Designing a nanobody against ribosomal protein S8

The target is ribosomal protein S8 from Cryptomonas: MNNKYFLNLSNSLKASKYNKPAIIKIRYSKKSLDVLSILLKEGYIRGYFIDNCTVTKYICILVKYIDDHNLLNIKTLNLNKQRTYLSVTKLKTHFTAFDLLILSTKKGIMSHLNAINLNIGGFPIINII

The starting nanobody, numbered sequentially along its chain, is: EVQLVESGGGLVRAGGSLRLSCAASLRSSSIIIYAMGWFRQDPGKEREFVAAIRWKSGDTSYPDSVKGRFTISKDNARNAVYLQMNNLKPEDTAVYYCAVKAYYSSSRPFPFYWGQGTQVTVSS

Modelled complex:
């Protein structure tokens, strides 16, 4: 598994539909923070903070609920099989500003809209519908 | 739950301009707009994306065919979007549909709510 941090993040967020936690606790990863900063900007979470109280660092994600439901409607991606590079052309034709696709690119982790503006492609991480 | 009212379509000569408007009526204060935008459709073809704007961030999206000529903007107070269409070409002739993506308290968001459409005709 080349990106187990992203799989763990995605699975934890997806599970929140059923568990309805106030806080999701995941292992620290700089790349996970970059994904979370995009989710915060887009309004899918209330925030996050780093928990350094133990030897193992964690990120605590503050889950956002509206009428007891969260907005984390994550489309299933087979990260092992669906980590196909997406060119700018494919991003433009298959995704719009109605979508949120978070990508790993040569210039960092960003939304597909930012990637299109920079004229670069990338590998999909999370797709929220 | 959400109703869209479009206006501003019509007949215009090539090189001219039109401004489309679309207002969303939200039935409940629990409905959150994620994005609004425009699609267009020729008879017998699939709807083609034209422009969209993210509600919170203001980020916009356009296909290459309209980029630089069309501008989408929003009015948060009126829950409305506007499409300024400049330098219109005959190939821009289509029915233009307003669309909204919204989130609800009790279910996954609908993919889209659609307006009735407004005709735009560009003559040579």
């Amino acid at each position: 598994m080349n990106n187990k941090y992203f799989l763990n993040l995605s699975n934890s967020l997806k599970a929140s539909k059923y568990n309805k936690p106030a806080i999701i606790k995941i292992r620290y990863s700089k790349k996970s923070l970059d994904v979370l900063s995009i989710l915060l900007k887009e309004g899918y979470i209330r925030g996050y903070f780093i928990d350094n109280c133990t030897v193992t660092k964690y990120i605590c994600i503050l889950v956002k609920y509206i009428d007891d439901h969260n907005l984390l409607n994550i489309k299933t991606l087979n990260l092992n099989k669906q980590r196909t590079y997406l060119s700018v052309t494919k991003l433009k034709t298959h995704f719009t500003a109605f979508d949120l696709l978070i990508l790993s690119t040569k210039k960092g982790i960003m939304s597909h809209l930012n990637a299109i503006n920079l004229n670069i492609g990338g590998f999909p991480i999370i797709n929220i519908i | 739950e959400v109703q869209l009212v479009e206006s501003g379509g019509g007949l215009v000569r090539a090189g001219g301009s039109l401004r489309l408007s679309c207002a969303a009526s939200l039935r409940s204060s629990s409905i959150i707009i994620y994005a609004m935008g425009w699609f267009r459709q020729d008879p017998g073809k699939e709807r083609e994306f034209v422009a969209a704007i993210r509600w919170k961030s203001g980020d916009t999206s356009y296909p290459d065919s309209v980029k630089g000529r069309f501008t989408i903007s929003k009015d948060n107070a009126r829950n409305a979007v506007y499409l300024q269409m400049n330098n219109l070409k005959p190939e821009d002739t289509a029915v233009y549909y307003c669309a909204v993506k919204a989130y609800y308290s009790s279910s996954r968001p609908f993919p889209f709510y659609w307006g009735q459409g407004t005709q735009v005709t560009v003559s040579s």

All structures and binding outcomes described here are computational predictions, not measurements.

The first variant carries Lys56Val in the binder's CDR2, where the lysine only grazes target Leu40, Lys41 and Gly43. It is predicted to bind more tightly and becomes the running best. Valine also makes little contact, brushing target Lys41 and Glu42, while contacts elsewhere are both gained and lost. Removing a positive charge near target Lys41 may help.

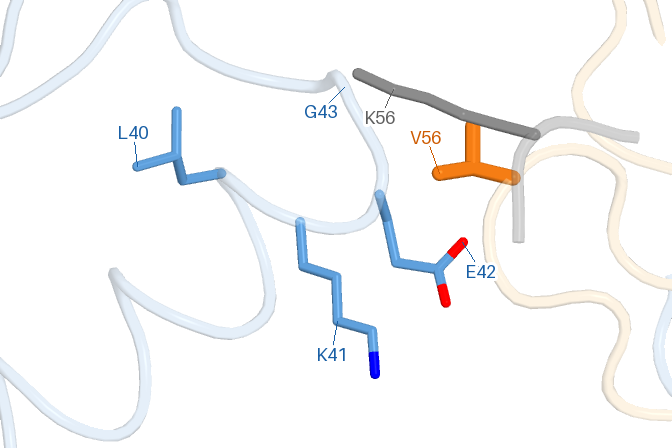
Binder Lys56Val beside target Leu40, Lys41, Glu42 and Gly43, with the old side chain gray, the new one orange and target residues blue. Here and below, any dashes link polar atoms that lie close in one sampled model; the text goes by what most predictions agree on, which may be fewer bonds.

Next door in CDR2, Ser57Asn replaces a serine that hydrogen-bonds to target Glu42. The modelled interaction gets weaker, and the mutation is dropped. Asparagine keeps that bond and the binder gains contacts elsewhere, so the contacts do not explain the decline.

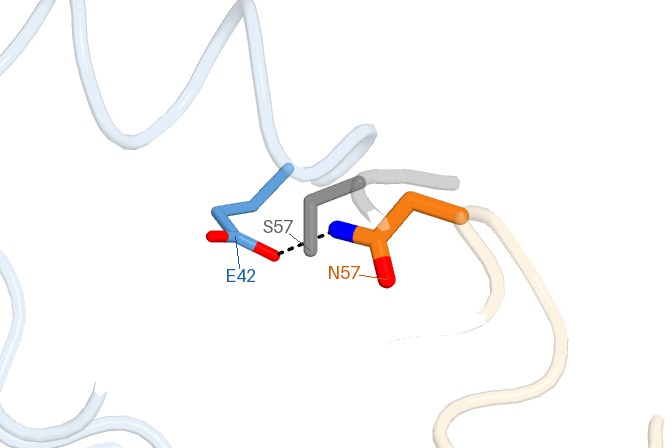
Binder Ser57Asn with target Glu42.

Arg54Asn alters a well-connected CDR2 residue. The arginine forms a salt bridge with target Glu42, hydrogen-bonds to Tyr44 and the backbone of Ala97 and Asp99, and rests against Ala97 and Leu113. This variant comes out far behind in the prediction, with no reliable binding arrangement. Asparagine is short and neutral, and probably cannot reach across this set of partners.

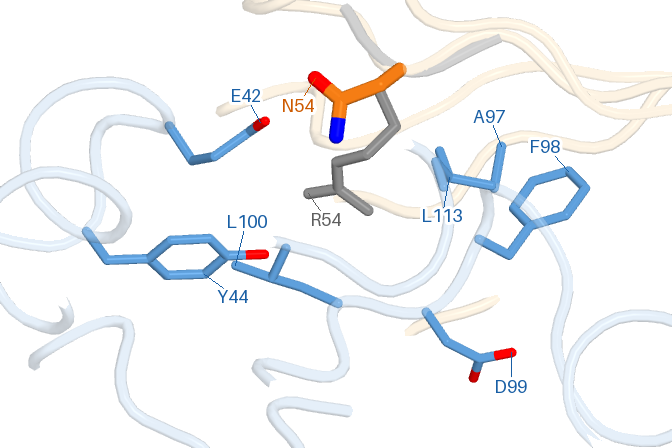
Binder Arg54Asn, overlaid on the earlier pose, with target Glu42, Tyr44, Ala97, Asp99 and Leu113.

Ala35Met/Thr60Lys changes a CDR1 alanine lying against target Phe98 and a CDR2 threonine that just reaches target Leu113. The modelled interface deteriorates sharply, and the binder cannot be placed with confidence. Methionine may be too large for the space beside Phe98, but the lysine could also be responsible.

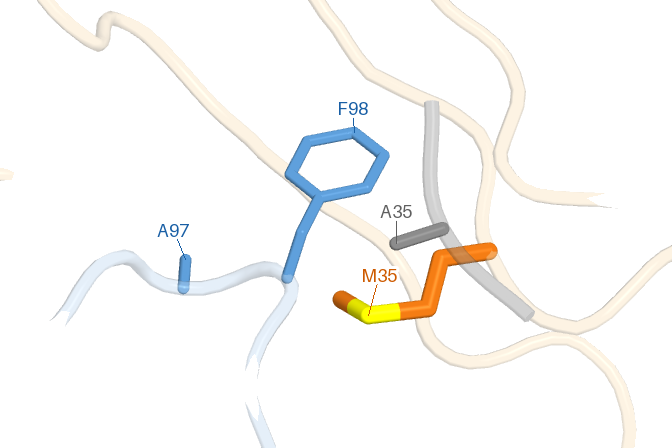
Binder Ala35Met with target Ala97 and Phe98.

Ser57Gly removes the side chain that hydrogen-bonds to target Glu42. Binding is predicted to be weaker. Glycine makes no lasting contact, and binder Arg54 no longer rests against target Ala97 and Leu113. A plausible reading is that serine helps hold the loop in shape, whereas glycine loosens it.

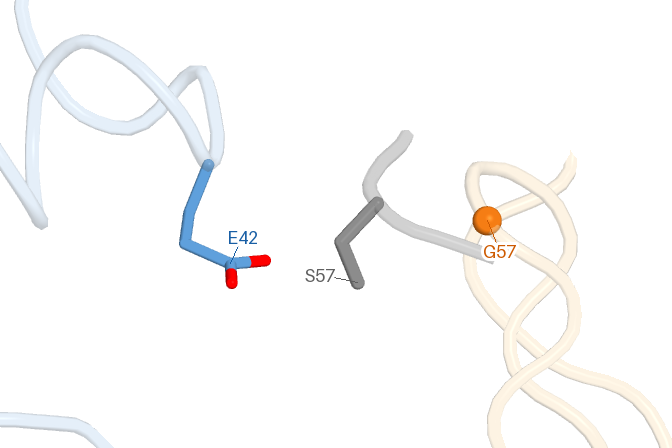
Binder Ser57Gly with target Glu42.

Arg54Pro/Phe110Ile replaces the arginine that links target Glu42, Tyr44 and the loop around Phe98, along with a CDR3 phenylalanine touching target Asn73 and Ile129. The pair is predicted to be very harmful, and no convincing complex emerges. Proline offers neither charge nor hydrogen-bond donors, so losing the arginine is a likely cause, although the isoleucine's share is unknown.

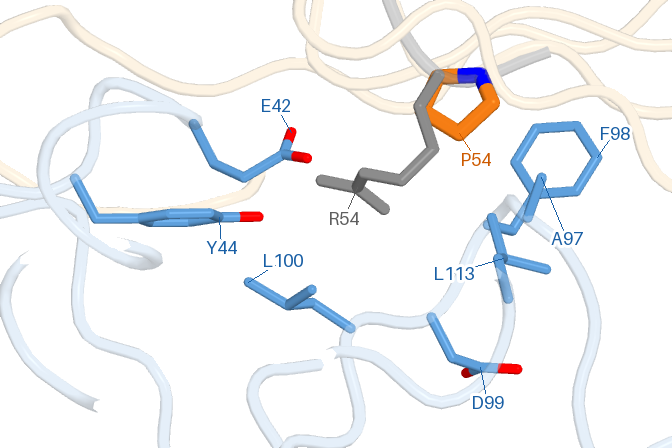
Binder Arg54Pro, overlaid on the earlier pose, with target Glu42, Tyr44, Ala97, Asp99 and Leu113.

Ser57Thr adds a methyl group to the serine bonded to target Glu42. The mutation is predicted to be harmless but brings no clear gain, so the running best keeps serine. Threonine loses the hydrogen bond and leans on target Lys41 instead, which may be an even trade in this setting.

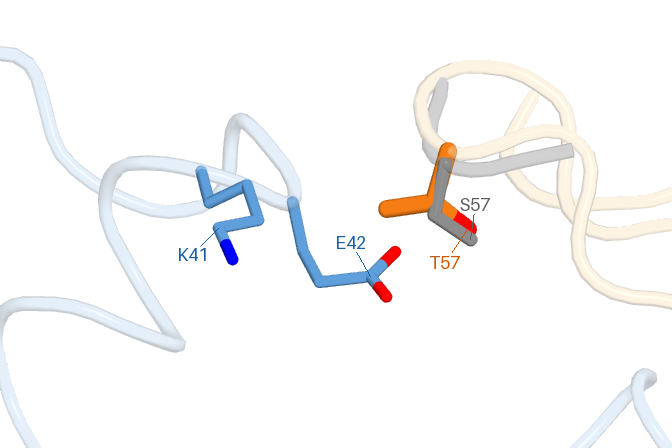
Binder Ser57Thr with target Lys41 and Glu42.

The next variant is Ser61Leu/Tyr103Phe/Ser105Trp. In CDR2, Ser61 touches target Thr96 and Ala97 and hydrogen-bonds to the Ala97 backbone. In CDR3, Tyr103 lies against target Leu71, while Ser105 has no consistent partner. The modelled interface improves greatly, making this the running best.

Binder Leu61 now nestles against target Ala97, Leu113 and Ile116, a nonpolar patch well suited to leucine. Binder Phe103 contacts target Ile66 as well as Leu71, and binder Trp105 lies against target Asp67 and His69, hydrogen-bonding to Asp67. Burying more nonpolar surface probably helps, though this variant cannot separate the contributions.

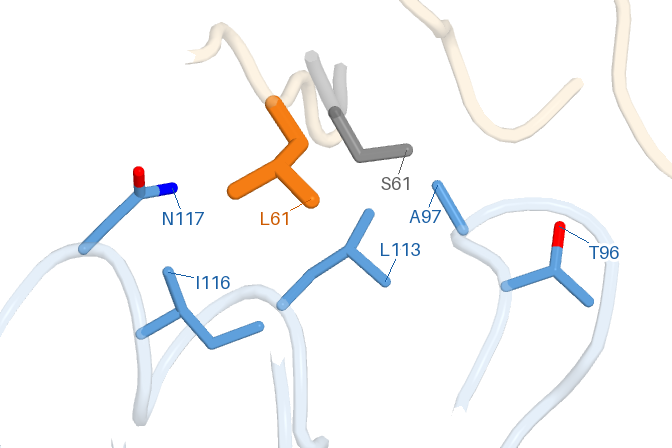
Binder Ser61Leu with target Thr96, Ala97, Leu113, Ile116 and Asn117.

Ser57Thr is now tested on this new background, where the serine both touches target Lys41 and hydrogen-bonds to Glu42. The variant is predicted to bind much more weakly. Threonine touches both residues but forms no hydrogen bond. Binder Asp59 also loses its salt bridge to target Lys41, and binder Val56 leaves target Gly43. The loop may now sit too snugly to accept a branched side chain, showing how a mutation's effect can depend on the rest of the design.

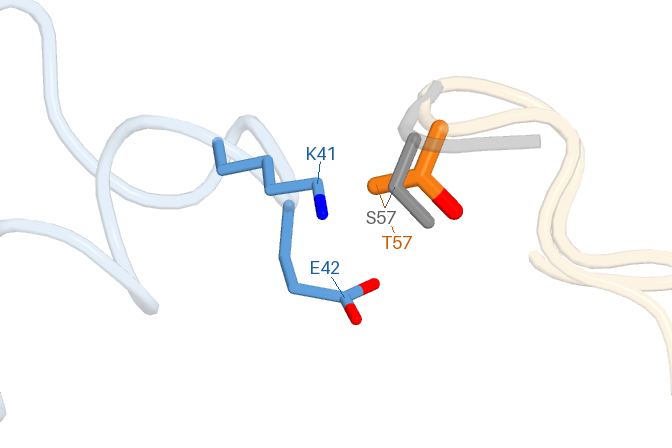
Binder Ser57Thr in the updated design, with target Lys41 and Glu42.

Ser57Val/Thr60Val replaces the same serine, beside target Lys41 and Glu42, and a threonine whose backbone hydrogen-bonds to target Asn117. The modelled interaction gets much weaker. Binder Val60 preserves the backbone bond, but Val57 can only rest against Lys41 and Glu42, and binder Asp59 again loses its salt bridge. The resemblance to the previous variant points to position 57, without clearing position 60.

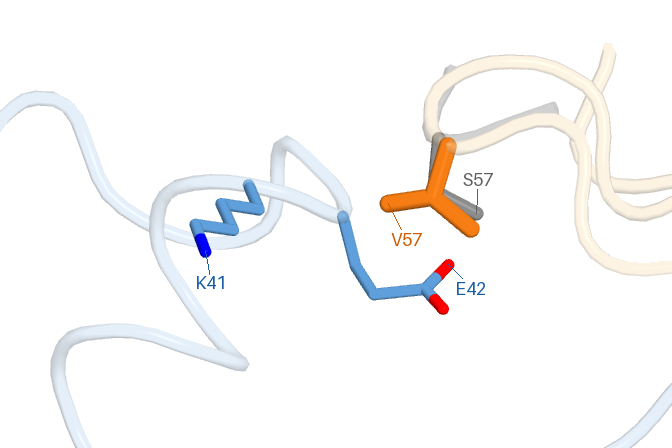
Binder Ser57Val with target Lys41 and Glu42.

Phe103Tyr restores the hydroxyl on the CDR3 ring that contacts target Ile66 and Leu71. The prediction is essentially unchanged, and phenylalanine stays. Tyrosine keeps only the Leu71 contact, yet either ring seems to serve. The earlier large gain therefore probably owes more to binder Leu61, Trp105 or both.

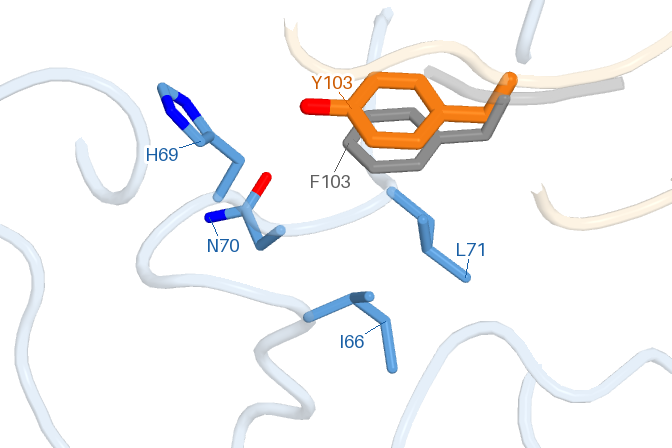
Binder Phe103Tyr with target Ile66, His69, Asn70 and Leu71.

Also in CDR3, Lys101Val replaces a lysine that lies along target Phe98 and forms a salt bridge with Asp99. The variant falls far behind in the prediction and finds no dependable placement on the target. Lysine combines a long hydrocarbon stem with a charged tip, and valine presumably lacks both the reach and the charge this site calls for.

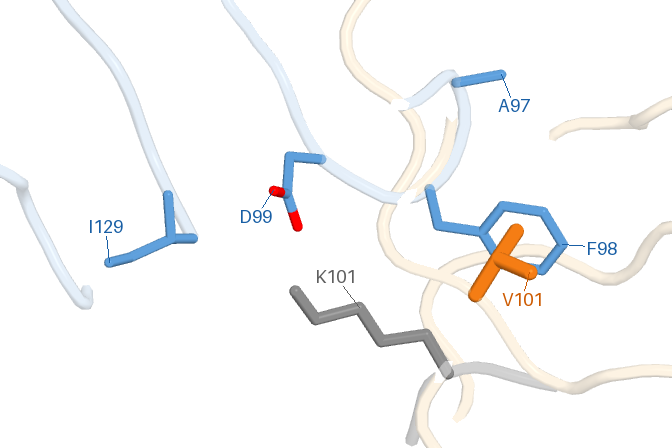
Binder Lys101Val, overlaid on the earlier pose, with target Ala97, Phe98, Asp99 and Ile129.

Arg54Asp reverses the charge of the arginine that pairs with target Glu42, touches Leu113, and hydrogen-bonds to Tyr44 and the backbone of Ala97, Phe98 and Asp99. Predicted binding is far weaker, with no trustworthy model of the complex. Aspartate would likely be repelled by Glu42 and cannot donate hydrogen bonds to backbone oxygens. Together with the asparagine and proline variants, this suggests a need for a long, positive donor.

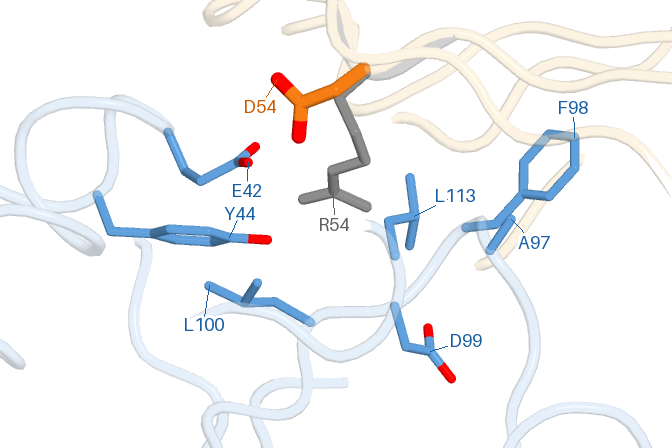
Binder Arg54Asp, overlaid on the earlier pose, with target Glu42, Tyr44, Ala97, Phe98, Asp99 and Leu113.

Ser30Lys/Phe112Leu changes a CDR1 serine hydrogen-bonded to target Asp67 and a CDR3 phenylalanine resting on target Phe98. The modelled interaction gets stronger, and both mutations enter the running best. Binder Lys30 forms a salt bridge with target Asp67 and lies against Ile66 and Asp67, although binder Trp105 gives up its packing with Asp67. Binder Leu112 maintains the Phe98 contact. The new charge pair is an attractive explanation, but neither mutation is tested alone.

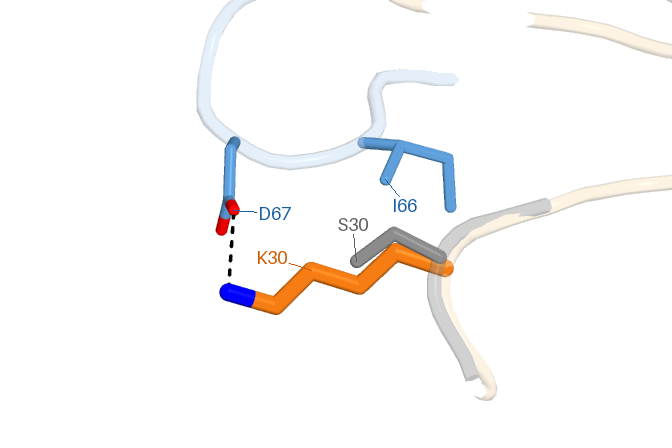
Binder Ser30Lys with target Ile66 and Asp67.

Val56Ile/Leu61Ile/Phe110Met exchanges nonpolar residues for other nonpolar ones. Binder Val56 touches target Glu42 and Gly43, Leu61 covers target Ala97, Leu113 and Ile116, and Phe110 lies across target Leu71, Leu72 and Asn73. The modelled interface deteriorates markedly. Ile56 loses target Gly43, Ile61 loses target Ala97, and Met110 has no stable contact at all. Blame cannot be assigned to any one mutation, but shape appears to matter as well as hydrophobicity.

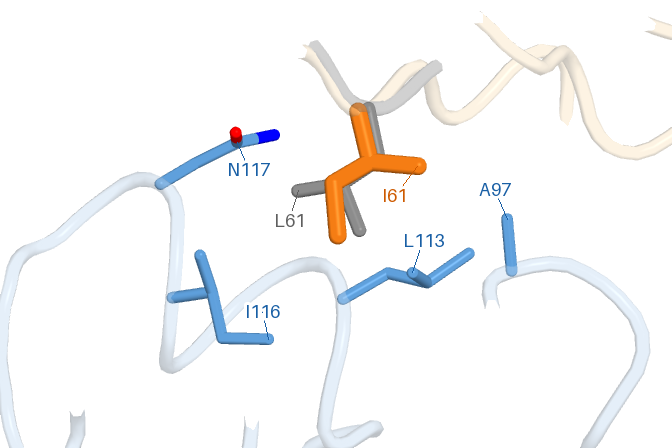
Binder Leu61Ile with target Ala97, Leu113, Ile116 and Asn117.

The best design overall carries Ser30Lys/Lys56Val/Ser61Leu/Tyr103Phe/Ser105Trp/Phe112Leu. It has a confidently modelled interface and is predicted to bind much more tightly than the starting nanobody.

Its sequence is: EVQLVESGGGLVRAGGSLRLSCAASLRSSKIIIYAMGWFRQDPGKEREFVAAIRWVSGDTLYPDSVKGRFTISKDNARNAVYLQMNNLKPEDTAVYYCAVKAFYWSSRPFPLYWGQGTQVTVSS

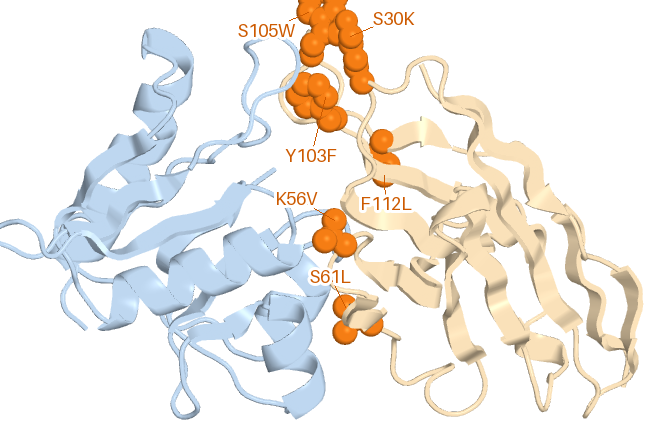
The final complex, with the target pale blue, the binder pale orange and side chains that differ from the start shown as orange spheres.

For this target, the predictions favor long, positive side chains at acidic sites. Binder Arg54, facing target Glu42 and the backbone around Phe98, and binder Lys101, facing target Asp99, have the strongest support. Binder Lys30 opposite target Asp67 fits the same pattern.

The favored design also covers the target's nonpolar surfaces closely. Binder Ala35, Phe39, Ala52, Ala99 and Leu112 surround target Phe98, and binder Leu61 covers target Ala97, Leu113 and Ile116. Aromatic rings at binder positions 103, 105 and 110 meet the target loop running from Ile66 to Asn73. Near target Lys41 and Glu42, the predictions prefer valine to lysine at binder position 56 and a small, hydrogen-bonding serine at 57.

The changes to avoid are shortening or removing the charge of binder Arg54 and Lys101, and replacing Ser57, especially with a branched residue once Leu61 and Trp105 are present. Combined mutations also suggest caution about adding bulk at binder position 35 or reshaping the side chains at 56, 61 and 110.